Substitutions in a nanobody designed against a HIRAN domain protein

The starting design is a 122-residue nanobody that sits with its CDR3 loop and one framework face against an arginine-rich surface of its target, a HIRAN domain-containing protein from Gammaproteobacteria. All structures and effects on binding here are a model's plausible estimates, not measurements.

Target sequence: MPQLFVAEPDIPPLHLSLAGFQYHRAEGIWPFLRPGLELRLRREPWNRHDPLAVAVYYRREKLGYLPRTDNAAVARWLDQGRTLRASIAGLAEGGYPRGRVQLRVQLTHGAPVLS

Starting nanobody: EVQLVESGGGLVQPGGSLTLSCAASGSVSRFDEMAWYRQAPGKKRELVAGIDSDGTARYMDSVKGRFTISRDNAKNSVYLQMNSLRAEDTAVYYCAADEETGYSSGPLKEYWGQGTLVTVSS

In silico complex, binder last:
């Protein structure tokens, strides 16, 4: 019997450094950031510098973007309406905020497919 | 339509206490996170305290140990107990709630109250 659905492959989580954090409201938000904290992802297809841009938010505050070099798969998943989970994998303190926020992004299974 | 209604603001002396309350009214959907923001005259709005649906609370550094956020999920309400108040805490306090719609990929839907004024002055 032919299969009615193609099983989705397991996709390992992506580990990314948040880009652009030093240009956003880092100081007011830093006390609220913790490993495991869930973050929000928002596509910016209108972004003049990167049509694959994916902005990263905590609540209503933009923290930065997924790295341009590594955002294509996530941008595609978001454009397809897929369910994603993004969280803080780690925090590093220092004089330079670049790389201070490490992210874990994974494709999750959305609502169950019903027969 | 969901509305957030703050109460409990007022004039208080330094070292005093106030409790702010925020309740959702109208048609209610389940909120993921609730928070208190504040805005002092001439300053940018800032996040003061937040609380997740599981009760995990977070605070800005300057209010840790003095403010306590709590929520009553049955009433869709959030509270901010403010102790040891200082002049720097003077601001309009806003309640905010984020509807539970995909942490990372769903549409963002958020609600704001109109604010309640807290004045700390002798």
């Amino acid at each position: 019997m032919p299969q009615l659905f193609v099983a989705e492959p397991d996709i390992p989580p992506l580990h990314l450094s948040l880009a652009g954090f030093q240009y956003h409201r880092a100081e007011g938000i830093w006390p609220f950031l913790r490993p495991g904290l869930e973050l929000r992802l928002r596509r910016e297809p209108w972004n003049r510098h990167d049509p694959l841009a994916v902005a990263v938010y905590y609540r209503r505050e933009k923290l930065g973007y997924l790295p341009r070099t590594d955002n294509a798969a996530v941008a595609r998943w978001l454009d397809q309406g897929r369910t994603l989970r993004a969280s803080i994998a780690g925090l590093a303190e220092g004089g330079y905020p670049r790389g201070r926020v490490q992210l874990r992004v994974q494709l999750t299974h959305g609502a169950p497919v019903l027969s | 339509e969901v509305q957030l209604v703050e109460s409990g603001g007022g004039l208080v002396q330094p070292g005093g206490s106030l409790t702010l309350s925020c309740a959702a009214s109208g048609s209610v959907s389940r909120f993921d996170e609730m928070a208190w923001y504040r805005q002092a005259p001439g300053k940018k709005r800032e996040l003061v305290a937040g609380i997740d649906s599981d009760g995990t609370a977070r605070y800005m550094d300057s209010v840790k140990g003095r403010f306590t956020i709590s929520r009553d999920n049955a009433k869709n309400s959030v509270y901010l107990q403010m102790n040891s108040l200082r002049a720097e805490d003077t601001a309009v306090y806003y309640c905010a709630a984020d509807e539970e719609t995909g942490y990372s990929s769903g549409p963002l839907k958020e609600y704001w109250g109109q604010g309640t004024l807290v004045t700390v002055s002798s």

Numbering is sequential along each chain and follows no antibody scheme. In CDR3, Ser104 and Ser105 hydrogen-bond to the target backbone around Leu41 and Leu84. Binder Glu33, Asp98 and Glu110 form salt bridges with target Arg59, Arg40 and Arg60, respectively, while binder Leu47, Arg58 and Met60 cover Phe32 on a target helix. Each round modifies the current lead, the best design so far.

Round 1. What does E110D do in CDR3?

Prediction: Binding is reduced, and the start remains the current lead. Aspartate keeps the charge that pairs Glu110 with target Arg60 but is one carbon shorter. Lost reach may be the reason, though the model cannot place this variant reliably.

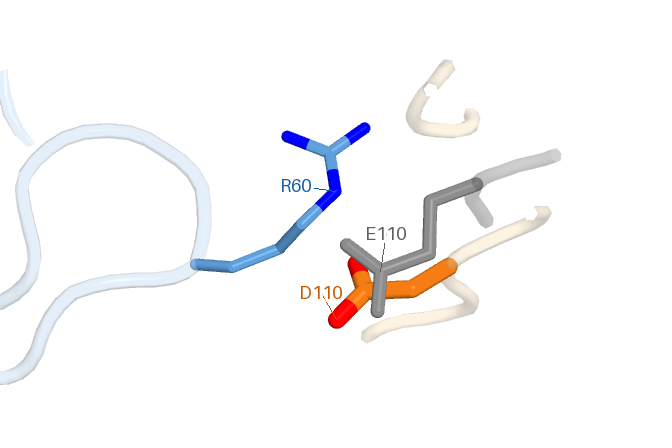
E110D beside target Arg60, with the old side chain gray, the new one orange and the target blue. Here and below, any dashes link polar atoms that lie close in one sampled model; some don't hold up in repeat predictions, and the text doesn't count them.

Round 2. How does CDR3 respond to T101Y+Y103F?

Prediction: The pair is deleterious. Thr101 has no lasting target contact, while Tyr103 lies against target Glu38. The variant has no dependable pose, so added bulk at 101 and the missing hydroxyl at 103 both remain possible causes.

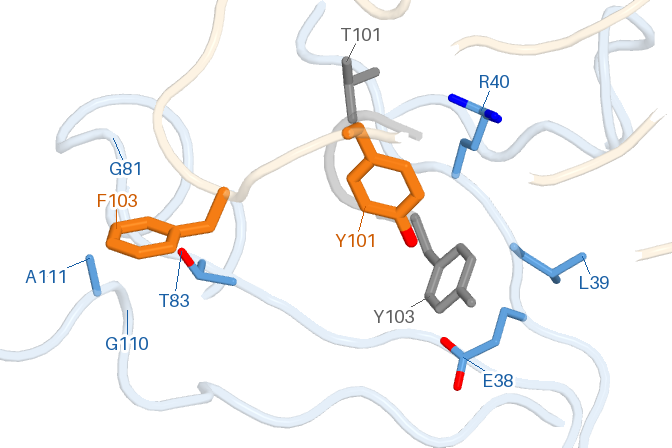
T101Y+Y103F overlaid on the earlier pose, near target Glu38, Arg40 and Thr83.

Round 3. What follows from E33Y+G102L, in CDR1 and CDR3?

Prediction: Binding is improved, and this becomes the current lead. Tyr33 gives up the salt bridge to target Arg59 but still rests against it, a familiar pairing of aromatic ring and arginine. Leu102 makes a backbone hydrogen bond to target Arg85, where glycine had no stable contact.

Elsewhere, binder Asp32 takes over the Arg59 salt bridge and framework Tyr37 and Leu47 engage target Glu61, while binder Glu110 loses its bridge to target Arg60. Neither substitution can be credited alone.

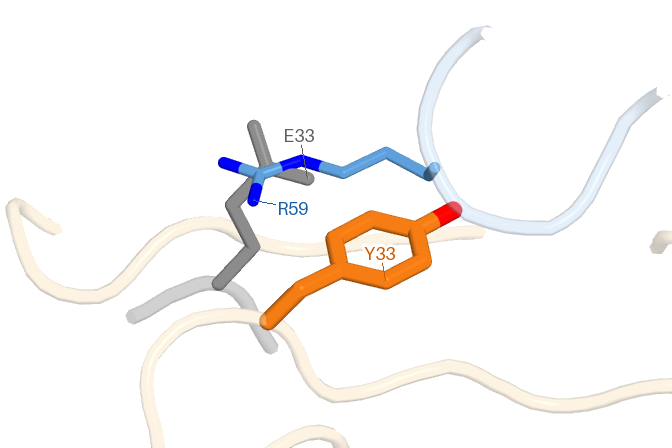
E33Y beside target Arg59.

Round 4. How does D98N+L102D+S105G, all in CDR3, fare?

Prediction: This variant is far less likely to bind. In the current lead, Asp98 pairs with target Arg60, Leu102 bonds to target Arg85, and Ser105 bonds to the backbone of target Arg82 and Leu84. Removing the charge at 98 and the hydroxyl at 105 could loosen both patches, but no trustworthy structure shows this.

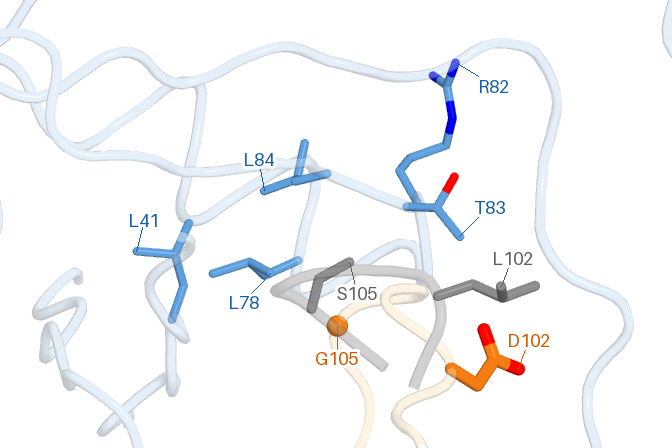
S105G and L102D overlaid on the earlier pose, near target Arg82, Thr83 and Leu84.

Round 5. What about Y59I+S105M, in CDR2 and CDR3?

Prediction: Binding is greatly reduced, and the model finds no convincing arrangement. Binder Tyr59 only grazes target Phe32, so suspicion falls on methionine, which is much larger than Ser105 and cannot supply its hydroxyl bonds. The two substitutions are not separated, however.

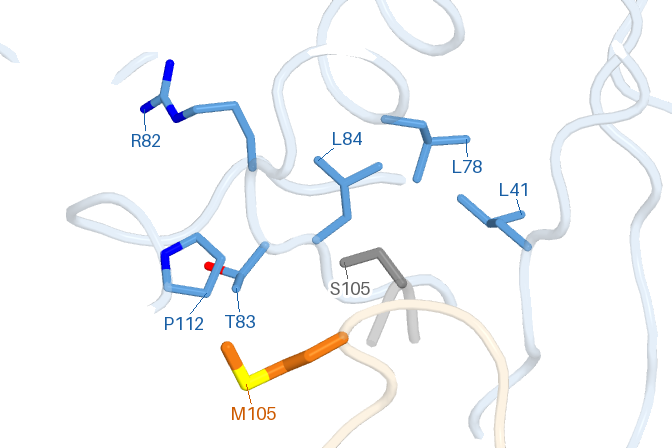
S105M overlaid on the earlier pose, among target Leu41, Leu78, Arg82 and Leu84.

Round 6. What happens with D52E in CDR2?

Prediction: The substitution is beneficial and joins the current lead. Glu52 keeps the salt bridge that aspartate makes with target Arg59 and adds a hydrogen bond to target Tyr58. The extra carbon probably lets one carboxylate reach both partners.

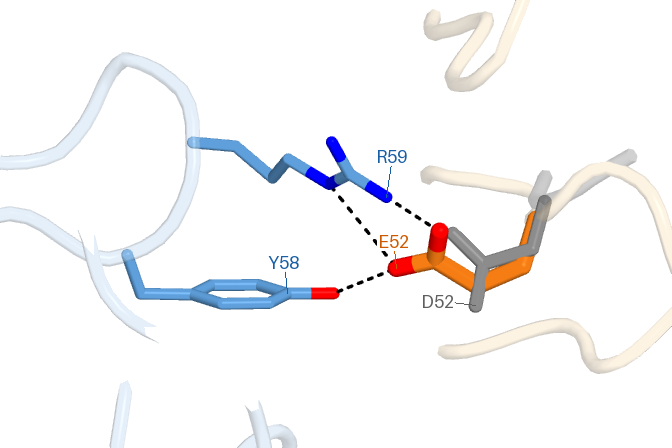
D52E with target Tyr58 and Arg59.

Round 7. What is the effect of S53R+D98T, in CDR2 and CDR3?

Prediction: Together they impair binding. Position 53 has no persistent target contact before or after. Thr98 loses the salt bridge to target Arg60 and merely brushes Arg59. Binder Glu110 picks up Arg60, apparently without making up the loss, while framework Arg45 comes near that like charge and framework packing against target Glu61 is lost.

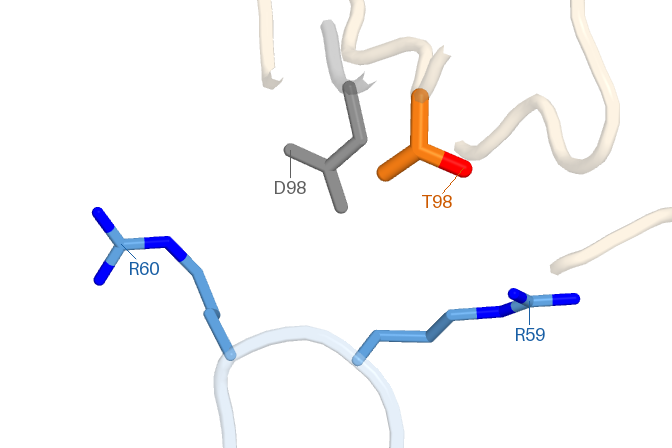
D98T with target Arg59 and Arg60.

Round 8. How does E110D behave in the current lead?

Prediction: Binding is again reduced. In this design Glu110 forms salt bridges with target Arg40 and Arg42 and leans on Arg60. Asp110 retains only the Arg60 contact, which suggests that the shorter acid cannot span the distance to the other arginines.

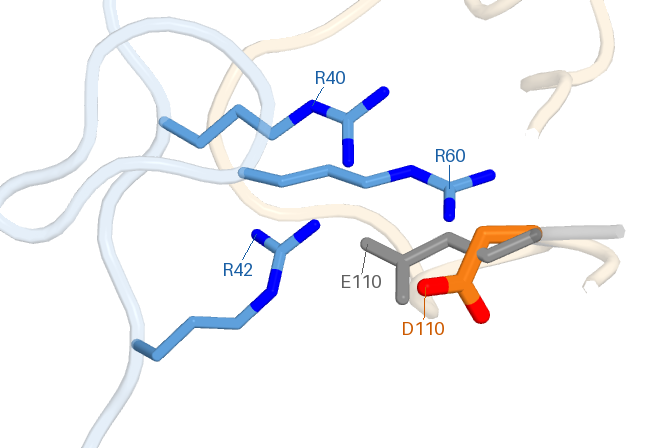
E110D with target Arg40, Arg42 and Arg60.

Round 9. What does Y33H+D98G do in CDR1 and CDR3?

Prediction: The pair is strongly deleterious, leaving the pose uncertain. Histidine offers target Arg59 a smaller ring than Tyr33 does, and glycine removes the Asp98 salt bridge to target Arg60. Weakening the hold on both neighbouring arginines is a plausible explanation.

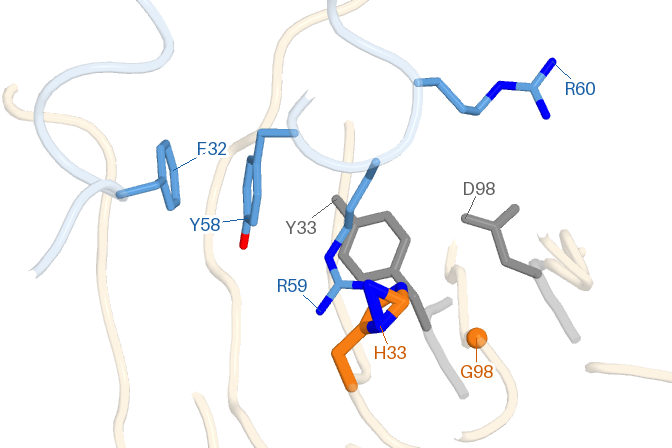
Y33H+D98G with target Phe32, Tyr58, Arg59 and Arg60.

Round 10. How does the base of CDR3 take A96T+A97W?

Prediction: The variant is less likely to bind. Thr96 meets target Arg60 more fully than alanine does, and Trp97 preserves the backbone hydrogen bond to the same residue. These contacts do not explain the decline.

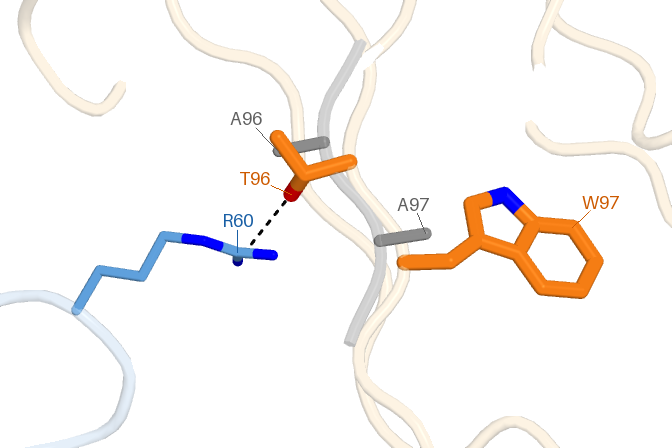
A96T+A97W beside target Arg60.

Round 11. What comes of Y33D+L102E, which adds acids to CDR1 and CDR3?

Prediction: Binding is reduced. Asp33 still touches target Arg59 and gains a salt bridge to Arg60, and Glu102 keeps the backbone bond to target Arg85. However, binder Ala97 loses its backbone bond to Arg60, binder Glu110 parts from target Arg40, and binder Arg58 approaches the like charge of Arg60. These shifts may outweigh the gains.

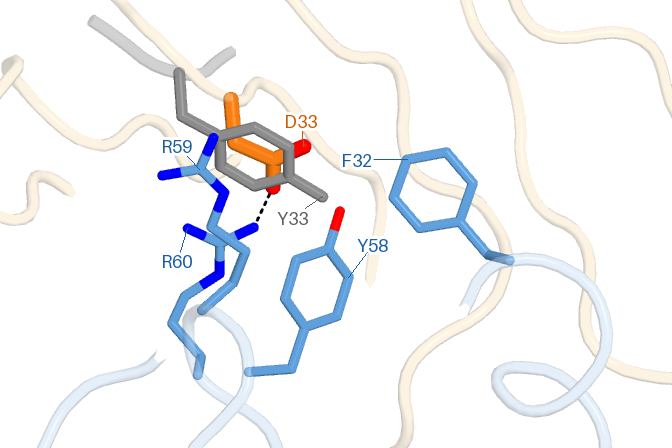
Y33D with target Phe32, Tyr58, Arg59 and Arg60.

Round 12. Where does E100P+S105T+E110D, within CDR3, leave the design?

Prediction: Binding is about unchanged, and the current lead stays. Position 100 has no regular target partner either way. Thr105 trades serine's bonds to the target backbone for packing against target Leu78 and Leu84, while Asp110 again loses the bridges to target Arg40 and Arg42. Since E110D alone is unfavorable in this same design, one or both companions seem to compensate.

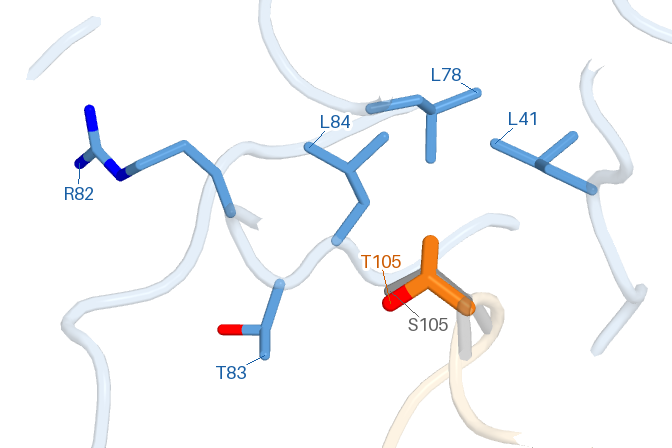
S105T among target Leu41, Leu78, Arg82 and Leu84.

Round 13. What does CDR3 make of D98E+L102P?

Prediction: The combination impairs binding. Pro102 retains the backbone bond to target Arg85, but the longer Glu98 leaves target Arg60 for Arg40 and Arg59. Binder Glu110 switches from Arg40 to Arg60, and framework Leu47 leaves target Phe32. Either the reshuffled charges or proline's rigidity could be responsible.

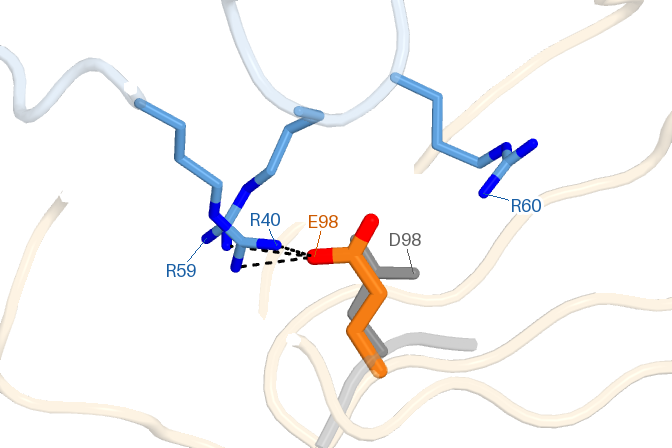
D98E with target Arg40, Arg59 and Arg60.

Round 14. How does the CDR3 pair L102V+S105D compare?

Prediction: It is deleterious. Both positions disengage, giving up hydrogen bonds to target Arg85, Arg82 and Leu84. A charged aspartate side chain cannot donate a hydrogen bond as serine does, and it is probably ill suited to a site lined by backbone and leucines.

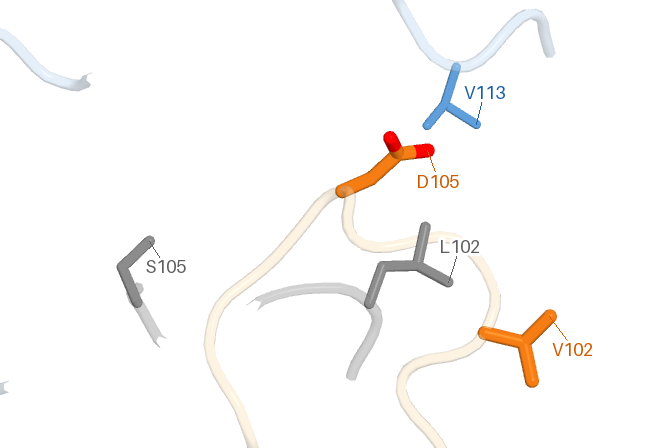
L102V+S105D with target Val113, the earlier binder overlaid on the new pose.

Round 15. What results from R58V+E100P, in CDR2 and CDR3?

Prediction: The variant is more likely to bind and becomes the current lead. Val58 stays against target Phe32 but lacks arginine's hydrogen bond to target Tyr58. Binder Gly106 gains a backbone bond to target Arg40 as binder Glu110 loses its bridge there. Pro100, like the glutamate before it, has no lasting target contact. It may steady the loop, though its effect is not isolated.

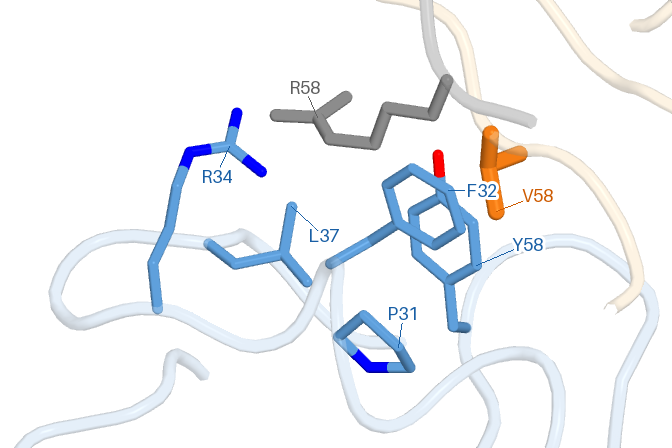
R58V with target Phe32, Arg34 and Tyr58.

Round 16. What happens with E52F+D98E, in CDR2 and CDR3?

Prediction: Binding is sharply reduced, with no reliable placement on the target. Phenylalanine cannot reproduce the polar bonds from Glu52 to target Tyr58 and Arg59, and lengthening Asp98 may also disturb its pairing with target Arg60.

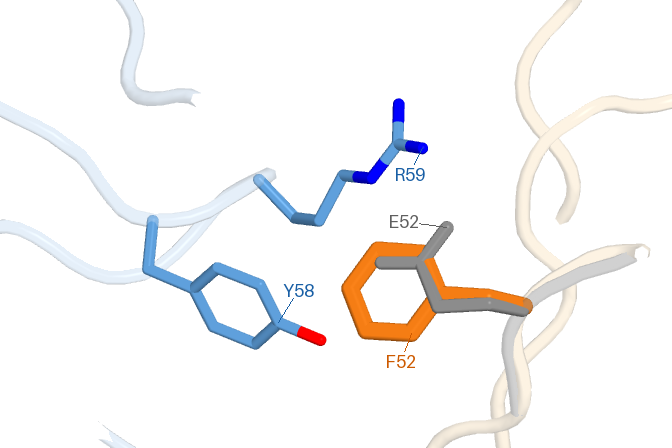
E52F overlaid on the earlier pose, beside target Tyr58 and Arg59.

Round 17. How does V58R+G106D+E110D, in CDR2 and CDR3, fare?

Prediction: The set is beneficial and is carried forward. Restored binder Arg58 lies against target Phe32, as valine does, though near the like charge of target Arg34. Asp106 loses glycine's backbone bond to target Arg40, and Asp110 loses a bridge to target Arg42 while still touching Arg60. Binder Tyr103 gains packing with target Arg85, but Ser105 releases target Arg82.

With mostly losses on view, the contacts do not account for the improvement.

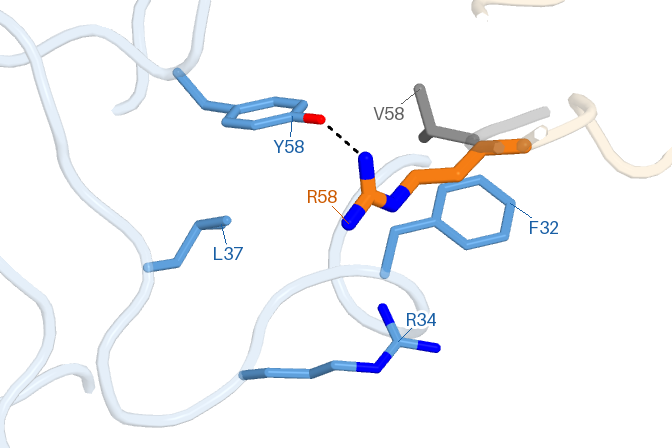
V58R with target Phe32, Arg34 and Tyr58.

Round 18. What does lengthening two CDR3 acids with D98E+D110E do?

Prediction: Binding is reduced, so neither substitution is kept. Glu98 pairs with target Arg59 instead of Arg60, while Glu110 adds a salt bridge to its existing Arg60 contact. As in rounds 7 and 13, a bridge from position 110 appears to be a poor replacement for the one from Asp98.

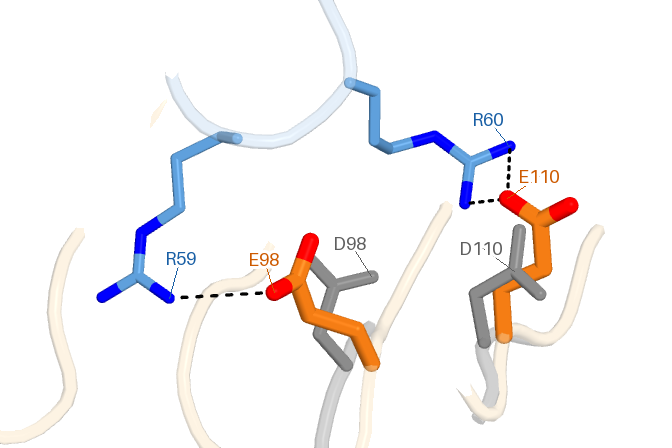
D98E+D110E with target Arg59 and Arg60.

Round 19. What follows from Y33E+R58L+S104W, one in each CDR?

Prediction: The variant is much less likely to bind, and the model cannot settle on a pose. Binder Tyr33 and Arg58 normally rest on target Arg59 and Phe32, respectively. Ser104 hydrogen-bonds to target Glu38 and the backbone of Leu39, Leu41, Leu84 and Ala86. Tryptophan probably cannot fit such a close site, although the other substitutions may contribute.

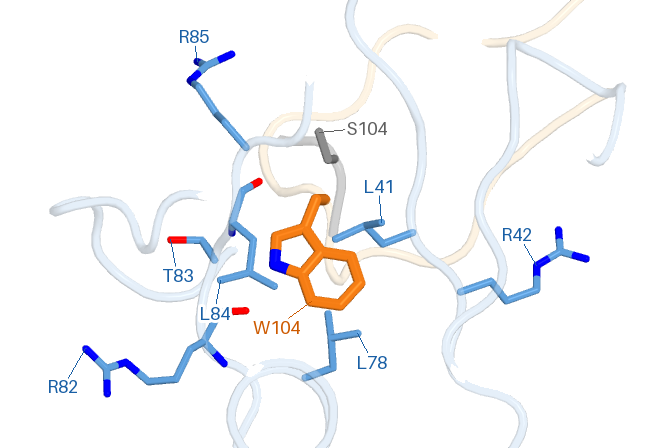
S104W overlaid on the earlier pose, among target Leu41, Leu84 and Arg85.

The best design overall comes from round 17, and its predicted binding is far better than that of the start, with a confidently modelled interface. It carries E33Y+D52E+E100P+G102L+G106D+E110D.

Final nanobody: EVQLVESGGGLVQPGGSLTLSCAASGSVSRFDYMAWYRQAPGKKRELVAGIESDGTARYMDSVKGRFTISRDNAKNSVYLQMNSLRAEDTAVYYCAADEPTLYSSDPLKDYWGQGTLVTVSS

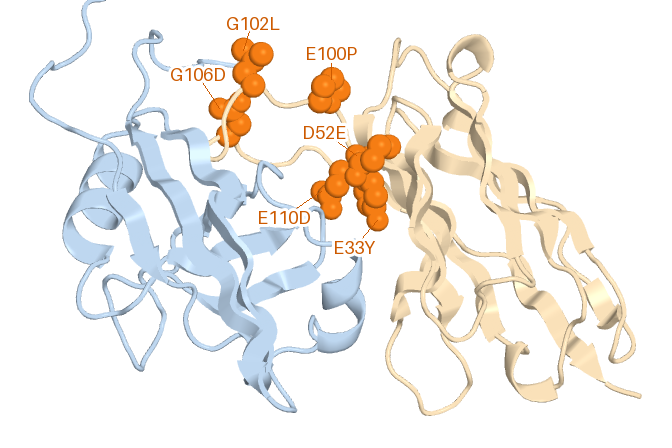
The whole final complex, with the target pale blue, the binder pale orange and side chains that differ from the start as orange spheres.

The predictions favor a binder that holds two main patches of this target. At the target loop bearing Arg59 and Arg60, they favor precisely placed acids: binder Asp32 and Glu52 for Arg59, and Asp98 for Arg60, supported by the rings of Tyr33, Tyr37 and Trp112. Glu52, which also reaches target Tyr58, is the only gain shown by a lone substitution. Every replacement of Asp98 fares worse, though always alongside other changes.

At the target strands around Leu41 and Leu84, the predictions favor small hydroxyl side chains at binder positions 104 and 105, flanked by backbone bonding from Leu102 and packing from Tyr103. Serine suits both, and threonine at 105 is tolerated in one combination. Beyond these patches, either arginine or valine at binder position 58 can cover target Phe32, and the choice of acid at 110 depends on the accompanying substitutions.

By the model, the things to avoid are bulk at 104 or 105, charge or glycine at 105, and loss of the acids at 52 and 98. Extra negative charge alone is no guarantee on this arginine-rich surface, because predicted binding appears to depend on which arginine each acid reaches and which other contacts survive.